The target is 2-C-methyl-D-erythritol 4-phosphate cytidylyltransferase from Bacillaceae.

Target sequence: MQYKVIIPAAGSGSRMGAGYNKLFLKIINLPIIELTLKIFGEDPRCNEIILPIKESEKQFFETLNLPSFIQKKITFVKGGSERQESVYNGLASIKDTESYILVHDGARPFVTNAVIERILEKVNEHDAVICAVPMKDTIKKVVNHEVIETIDRSTLWGVQTPQAFTYKCLIEAHQKAIENGFLGTDDASLVEWNGSKVFVVNGDYNNIKVTTKEDLFFAKTIYEQYRS

Starting binder sequence: EEEEETEEEREAKEKAVQAFRNLLDDYVEGFAEEGQDSEEDRQEFVEVMKEKFLDYIKNLGIKFTAEELREVMDEIADRIENR

Predicted complex (target, then binder):
């Protein structure tokens, strides 16, 4: 099964008040984004990596230390001001509308082949497939510092990426969201809002999003485990 | 090499520095718009940008002299601290 992956890398979320793109921060000696790109670049099922970027950063993405066979898979597109717009710009650039589309956070450098396989096993039967992990902590609904309700966590999952879609399912959800000014939290939320069902497979607790200094500390341990 | 610099090598250095200046100006503008401008935040920004420049020229395979590097590092600090 062949797929394309969109990895949005241009939005204000990647900067979060820092002024610089946090995807270039290093785990040990490797930029986060380089690790993420290698996962998909080394996957023979992935035939294109679509990378929405800020134009001022293009030459810095182009000079990442990646094998040439991975570089050949990368297509740069103009990013948007929001993650959702960047994903849409990636979708709009795709000519092969029969392809399966994965959307993946650049800050998740530890997604495994096993997680990708679980997603791909289901995407031909479902128009939308996400990976997620069961919540570990007790969840409370809190308003104004007062506990209102304990939520039954047995039905609550922490959502990760990749999220996989048929091209038609994802592009239609994005187009409808644009028409209605709807801003979702992730691509699956656009698809849900547009009326399609989303299937869930097990993710991996190590498939963390690396966004803080604390995350970088944990990421070093995960990286070393994957190399051993 | 360190002894004699070809025209091609000099041109590559100039292009690399200019590309980095363009990036730095964009990042400095974004930093100012967010309204966070403590001394600690500026110092972290300076160090991150210095490391980013070093990675960039390493990945390009361009060798700068110590004096050339100092000049770029001083410029990075100046643009962040004076904006």
């Amino acid at each position: 099964m062949q797929y394309k992956v969109i990895i949005p890398a241009a939005g204000s979320g990647s900067r979060m008040g820092a002024g610089y793109n946090k995807l270039f921060l290093k785990i040990i000696n490797l930029p986060i984004i380089e690790l993420t790109l290698k996962i998909f670049g080394e996957d023979p099922r992935c035939n294109e990596i679509i990378l929405p970027i800020k134009e001022s950063e293009k030459q810095f993405f182009e000079t990442l230390n990646l094998p040439s066979f991975i570089q050949k898979k990368i297509t740069f597109v103009k990013g948007g001001s929001e993650r959702q717009e960047s994903v849409y710009n990636g979708l709009a650039s795709i000519k092969d509308t029969e392809s399966y589309i994965l959307v993946h956070d650049g800050a998740r450098p530890f997604v495994t082949n096993a997680v990708i396989e679980r997603i791909l096993e289901k995407v031909n039967e479902h128009d939308a497939v996400i990976c997620a992990v069961p919540m570990k902590d007790t969840i409370k609904k809190v308003v104004n510092h007062e506990v209102i309700e304990t939520i039954d966590r047995s039905t609550l999952w922490g959502v990760q990426t990749p999220q996989a879609f048929t091209y038609k399912c994802l592009i239609e959800a994005h187009q409808k969201a644009i028409e209605n000014g709807f801003l979702g939290t992730d691509d699956a939320s656009l698809v849900e809002w547009n009326g399609s069902k989303v299937f869930v497979v097990n993710g991996d607790y190590n498939n963390i999003k690396v966004t803080t200094k604390e995350d970088l500390f944990f990421a070093k341990t995960i990286y070393e485990q994957y190399r051993s | 090499e360190e002894e004699e610099e070809t025209e091609e090598e000099r041109e590559a250095k100039e292009k690399a520095v200019q590309a980095f200046r363009n990036l730095l100006d964009d990042y400095v503008e974004g930093f100012a718009e967010e309204g966070q401008d403590s001394e600690e935040d500026r110092q972290e920004f300076v160090e991150v940008m210095k490391e980013k420049f070093l990675d960039y020229i390493k990945n390009l395979g361009i060798k700068f002299t110590a004096e050339e590097l100092r000049e770029v590092m001083d410029e990075i600090a100046d643009r962040i601290e004076n904006r």

Every structure and binding outcome here comes from computation, with nothing measured in the laboratory.

Q: The first template, or best design so far, is the starting binder. Do M49L and L60H in its second helix weaken predicted binding?

A: Yes, greatly. Binder M49 only grazes target Y20, while L60 rests against target T63. The candidate has no reliable modelled placement, so its new contacts are unknown. A polar histidine may suit the methyl group of T63 less well than leucine, but either change could be responsible.

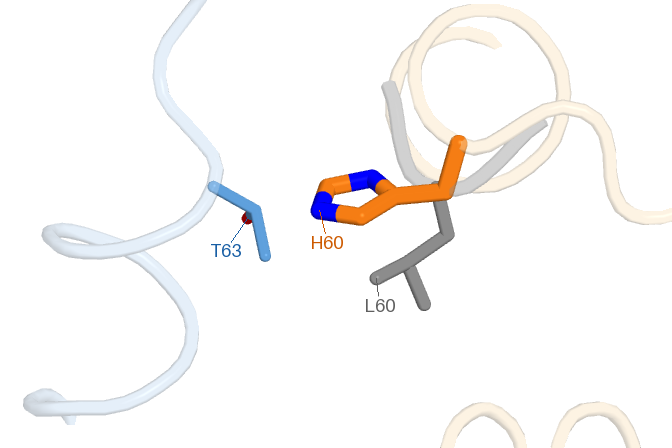
L60H near target T63, with the candidate overlaid on the template's pose, the old side chain in gray, the new in orange and target residues in blue. Throughout, dashed lines are the polar contacts of just the one model drawn; only those that persist from model to model count as bonds in the text.

Q: Do L23V and E44M reduce the binder's predicted affinity?

A: Yes, they reduce it. In the first helix, binder L23 lies against target E57 and F60. In the second, E44 makes a hydrogen bond to target Y20 and a salt bridge to target K213. Valine has less reach and methionine has no charge, but the candidate's pose is too uncertain to show which matters.

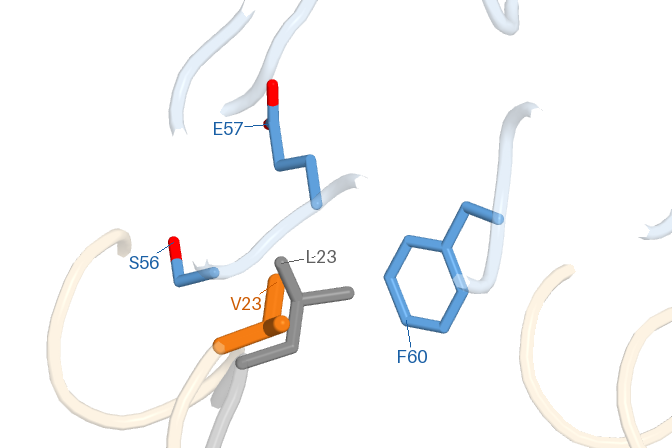
L23V beside target S56, E57 and F60.

Q: Do Y56S and T65S reduce modelled binding to the target?

A: Yes, sharply, and no dependable pose emerges. Binder Y56, in the second helix, covers target F60 and T63, whereas T65 sits in a loop without lasting target contact. Replacing a broad ring with little serine is the likelier cause, although neither change is tested alone.

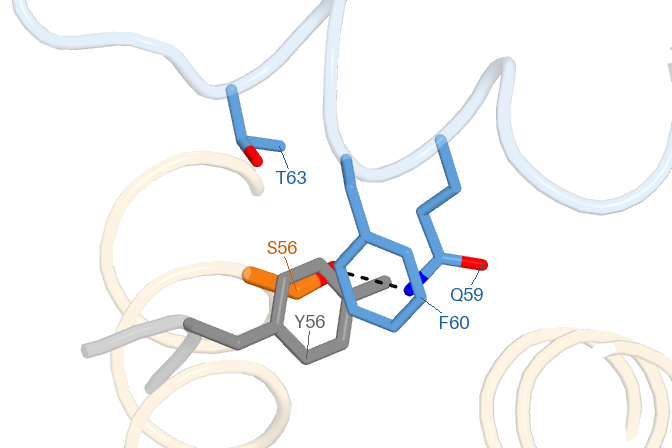
Y56S beside target Q59, F60 and T63.

Q: Is E44R a predicted upgrade over the template?

A: Yes, it's an upgrade, and it becomes the new template. The binder gives up its hydrogen bond to target Y20 and its salt bridge to target K213, and arginine lies against K213 instead. Its long chain can offer nonpolar contact, but bringing like charges together is normally unfavorable, so the contacts do not readily explain the gain.

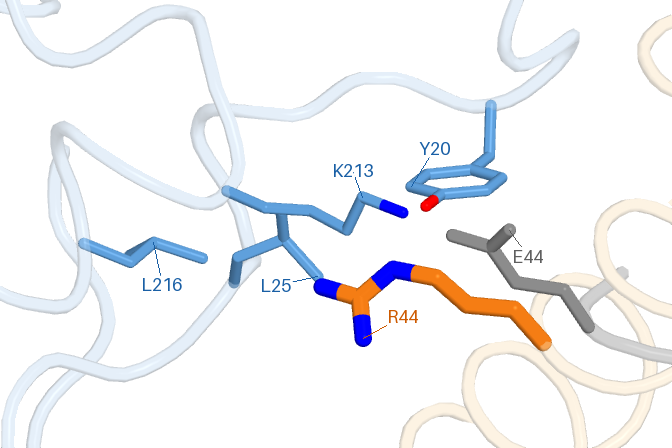
E44R among target Y20, L25, K213 and L216.

Q: Should Y27T and N59K go into an affinity-maturation round?

A: No; they are predicted to undermine binding severely. Binder Y27, in the first helix, lies across target G19, Y20, N21 and E57 and hydrogen-bonds to E57. Binder N59, in the second, bonds to the backbone of target T63. The candidate's placement is uncertain, but threonine probably cannot span the same surface, and lysine may overshoot that backbone.

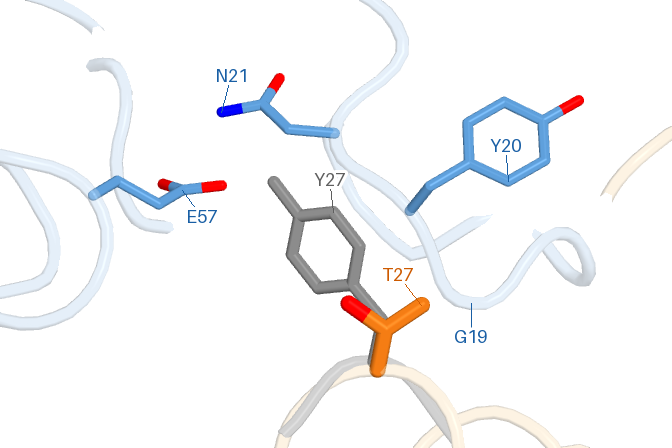
Y27T, overlaid on the template's pose, near target G19, Y20, N21 and E57.

Q: If E34P and Q36N went into the binder, would the modelled complex be more or less stable?

A: Much less stable, with no trustworthy pose. Binder E34 in the first helix and Q36 in the following loop both touch target G17. Proline lacks the backbone NH used in helical hydrogen bonding, so it may distort this corner, though the shorter asparagine could also contribute.

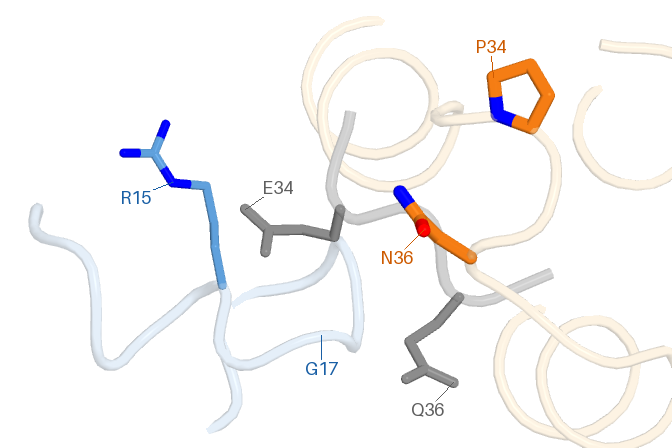
E34P and Q36N, overlaid on the template's pose, near target R15 and G17.

Q: Do Q36F and Y56F weaken predicted binding?

A: Yes, by a wide margin. In the current template, binder Y56 meets target F60 and hydrogen-bonds to target Q59. Phenylalanine keeps the ring but lacks the hydroxyl, while F36 introduces a bulky hydrophobe where glutamine touches target G17. Either could hurt, and the candidate's position is too poorly defined to decide.

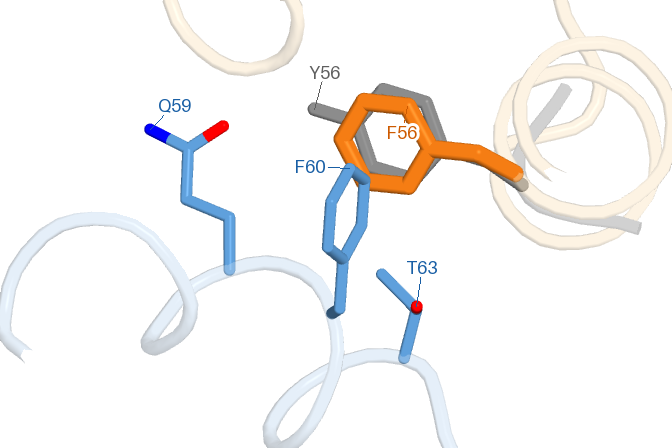
Y56F beside target Q59, F60 and T63.

Q: Do F31T and L60E reduce the expected affinity?

A: Yes, heavily. Binder F31, in the first helix, rests on target A18 and G19, and L60 rests on target T63. No convincing pose is found for the candidate. Both changes put polar groups in place of hydrophobic ones, which plausibly costs packing at both sites.

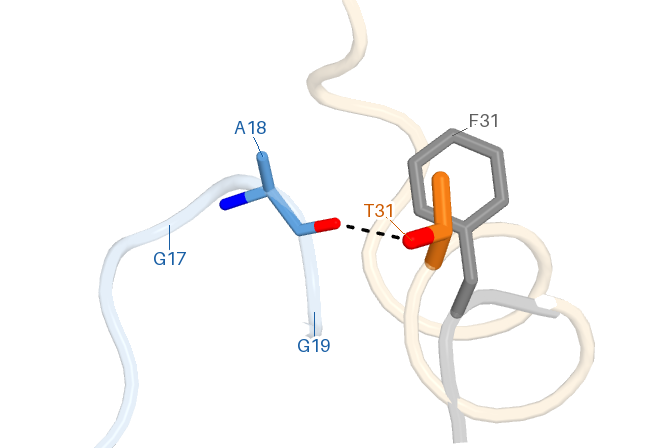
F31T beside target G17, A18 and G19.

Q: Do E51Y and N59Q reduce predicted binding to the target?

A: Yes, a great deal, and the binder cannot be placed with confidence. Binder E51, in the second helix, forms a salt bridge with target K26 that neutral tyrosine cannot make. Glutamine keeps the amide of N59, but its extra carbon may spoil the fit to the backbone of target T63. The effects cannot be separated.

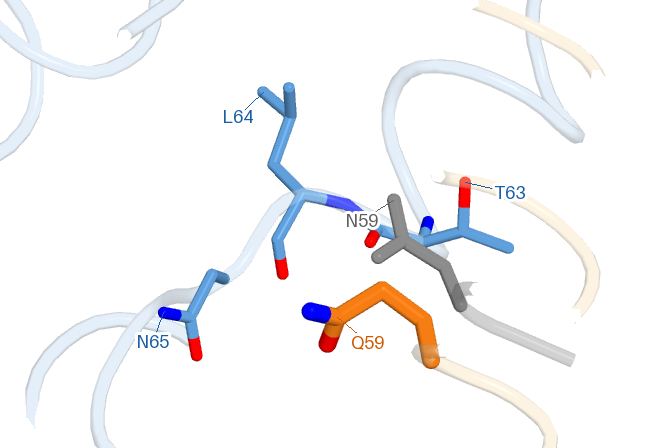
N59Q beside target T63, L64 and N65.

Q: Are E34D and F45W an upgrade in predicted binding?

A: No, they're a steep downgrade. Binder E34 touches target G17, and F45, in the second helix, sits against target Y20. Both changes look conservative, yet the candidate has no settled pose. Tryptophan may be too large for the space, or aspartate, a poorer helix former, may unsettle the first helix.

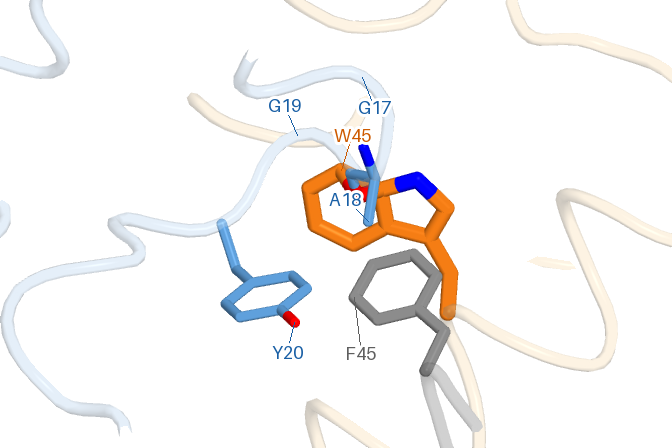
F45W beside target G17, A18, G19 and Y20.

Q: Should E40Q and F45Q be taken into affinity maturation?

A: No; they seem to damage modelled binding badly, leaving the pose uncertain. Binder E40, in the second helix, merely brushes target K213. Removing its charge may matter, but the stronger suspect is the loss of the F45 ring against target Y20.

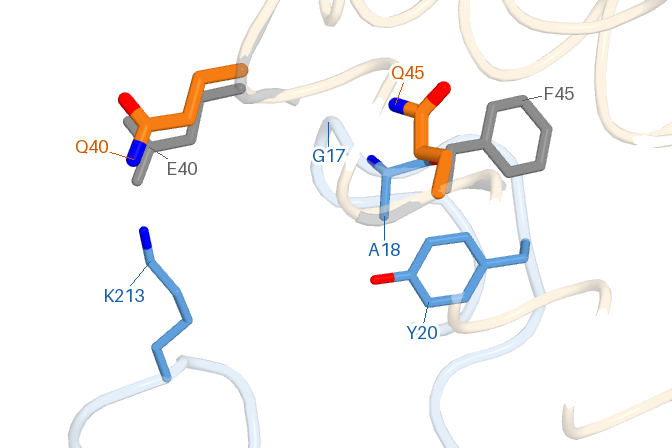
F45Q and E40Q, overlaid on the template's pose, near target G17, A18, Y20 and K213.

Q: With D41N and E51D, would the predicted complex be more or less stable?

A: More stable, and both changes join the template. Binder position 41, in the second helix, has no persistent target contact before or after. D51 keeps the salt bridge to target K26, though not the additional packing of glutamate. The shorter acid is evidently tolerated, but these contacts leave the improvement unexplained.

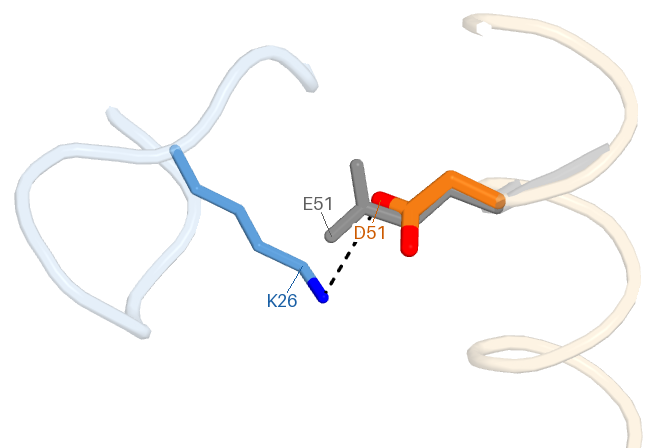
E51D beside target K26.

Q: Do Q36T and D55Y weaken computed binding?

A: No, they strengthen it, and both are carried forward. Binder D55, in the second helix, forms a salt bridge with target K26. Tyrosine instead lies against target K26, P31 and E34 and hydrogen-bonds to that glutamate. Binder T36 only skims target G17, and the close approach of like charges between binder R44 and target K213 disappears. The broader tyrosine contact is a plausible source of the gain, though it is not isolated.

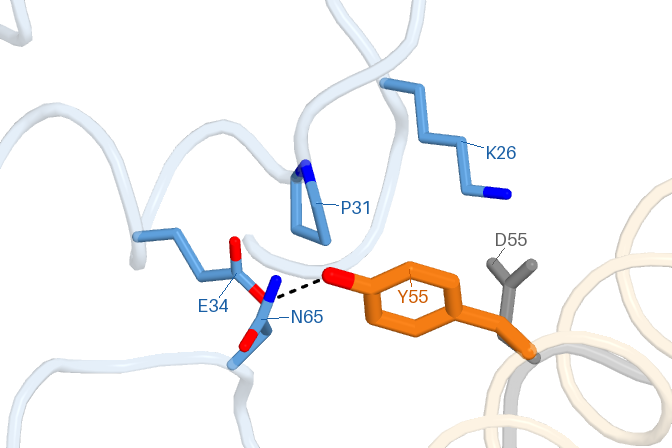
D55Y among target K26, P31, E34 and N65.

Q: Do Y27T and Y56P reduce the binder's modelled affinity?

A: Yes, drastically, and no credible pose remains. Binder Y27 covers target G19, Y20 and E57, and Y56 covers target F60 and T63, with hydrogen bonds to target E57 and Q59 respectively. The candidate removes both rings and puts proline into a helix, so several explanations fit.

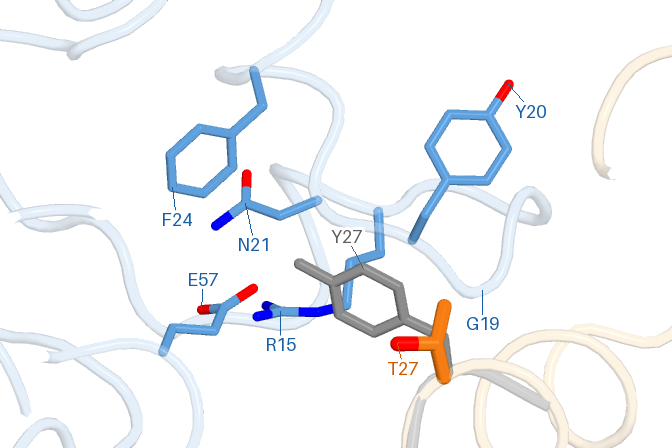
Y27T, overlaid on the template's pose, near target R15, G19, Y20, N21, F24 and E57.

Q: Do V48F and K52L reduce predicted binding to the target?

A: No, they increase it greatly, and this candidate becomes the template. Both sit in the binder's second helix. V48 touches target Y20 and L25, and phenylalanine reaches F24 as well. L52 keeps the lysine's contact with target F24 but loses F60. Filling this hydrophobic patch while removing a charge from it probably explains the pair's gain. Elsewhere, binder L23 picks up target S56, Y27 trades target G19 for N21, and R44 again sits near the like charge of target K213.

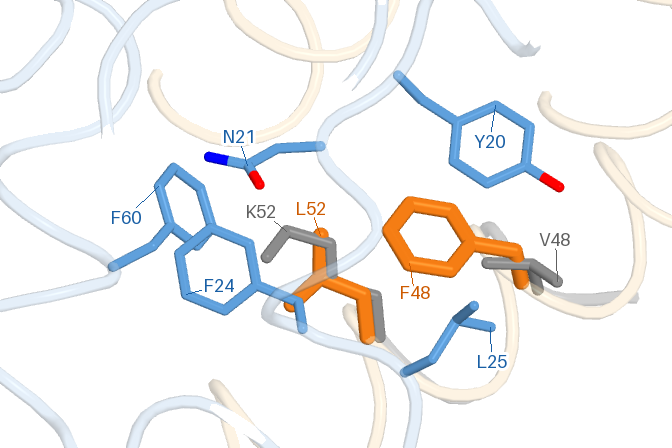
V48F and K52L among target Y20, N21, F24, L25 and F60.

Q: Is Y27N an upgrade over the template for predicted binding?

A: No, it's a large downgrade. Asparagine still touches target Y20 but loses the tyrosine's contacts with target N21 and E57, including the hydrogen bond. Binder L23 also leaves target S56, while L52 gains target F60. This single change suggests that position 27 needs tyrosine's size and reach, consistent with both candidates carrying Y27T.

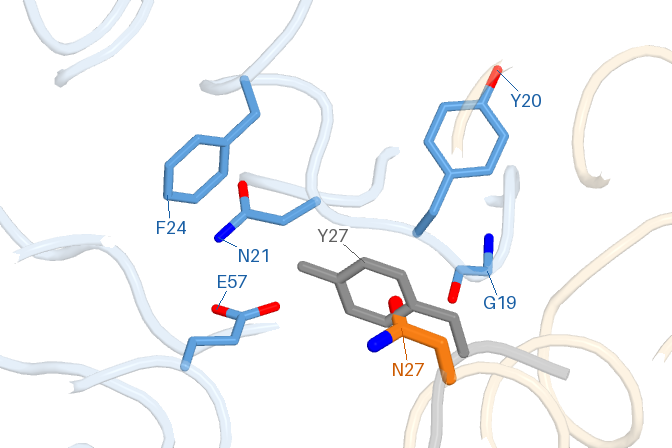
Y27N among target G19, Y20, N21, F24 and E57.

Q: Should F45Q alone go into the affinity-maturation round?

A: No; it is predicted to undermine binding strongly. Glutamine still touches target Y20 and adds a hydrogen bond to the backbone of target A18. Binder F31 gains contact with target G19 and Y20, while Y27 loses target N21. The added contacts apparently cannot replace a phenyl ring against Y20, perhaps because burying an amide costs it its bonds to water.

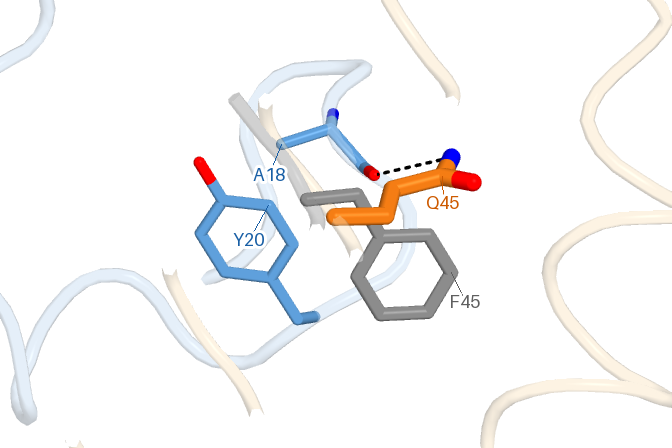
F45Q beside target A18 and Y20.

Q: If F31M and F45L went in, would the computed complex be more or less stable?

A: Less stable, so the template stays. Binder F31 only grazes target A18 and G19, whereas methionine settles against A18, and L45 still meets target Y20. Binder Y27 trades target N21 for G19, and N41 now touches target A18 and bonds to the backbone of target G17. The new contacts do not explain the decline. Leucine may be an incomplete substitute for the ring, but M31 could share the blame.

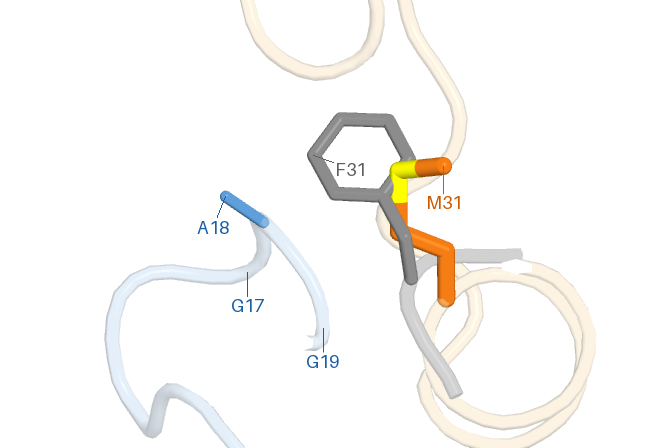
F31M beside target G17, A18 and G19.

The best design overall is the candidate that introduces V48F and K52L, which also carries Q36T, D41N, E44R, E51D and D55Y. It is predicted to bind far better than the starting binder, with a confidently modelled interface.

Final binder sequence: EEEEETEEEREAKEKAVQAFRNLLDDYVEGFAEEGTDSEENRQRFVEFMKDLFLYYIKNLGIKFTAEELREVMDEIADRIENR

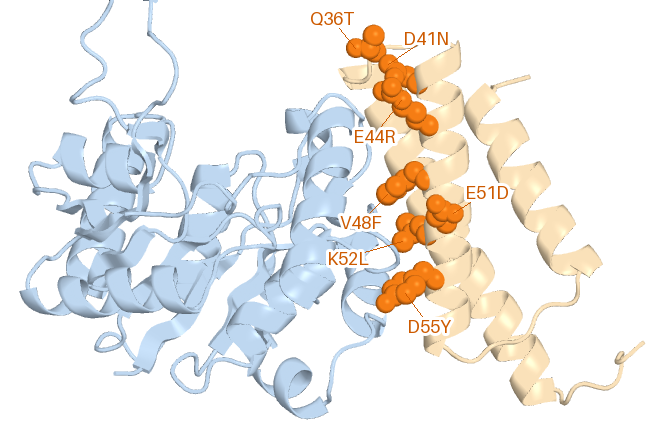
The whole final complex, with the target in pale blue, the binder in pale orange and side chains that differ from the start as orange spheres.

The predictions favor hydrophobic coverage of target Y20, F24 and L25, supplied by phenylalanines at binder positions 45 and 48 and leucine at 52. They also favor tyrosine at binder position 27, spanning target Y20 and N21 and bonding to target E57. Y27 and F45 have the clearest support, since replacing either alone is very costly.

Around this center, the best model covers target F60 and T63 with binder F20, L23, Y56 and L60. Binder Y55 lies on target K26 and P31 and bonds to target E34. Polar groups complete the interface: binder D26 pairs with target K54 and S56, binder E34 with target S14, the Y56 hydroxyl with target Q59, and binder N59 with the backbone of target T63. The evidence for these positions comes from paired changes or from contacts alone, so it is weaker.

The predictions argue against small or polar replacements for the interface rings and, less directly, against helical prolines, tryptophan at binder position 45 and polar residues at 60. They do not favor keeping every salt bridge, since designs improve after losing those at binder positions 44 and 55, nor accepting a new hydrogen bond at the price of a well-placed ring.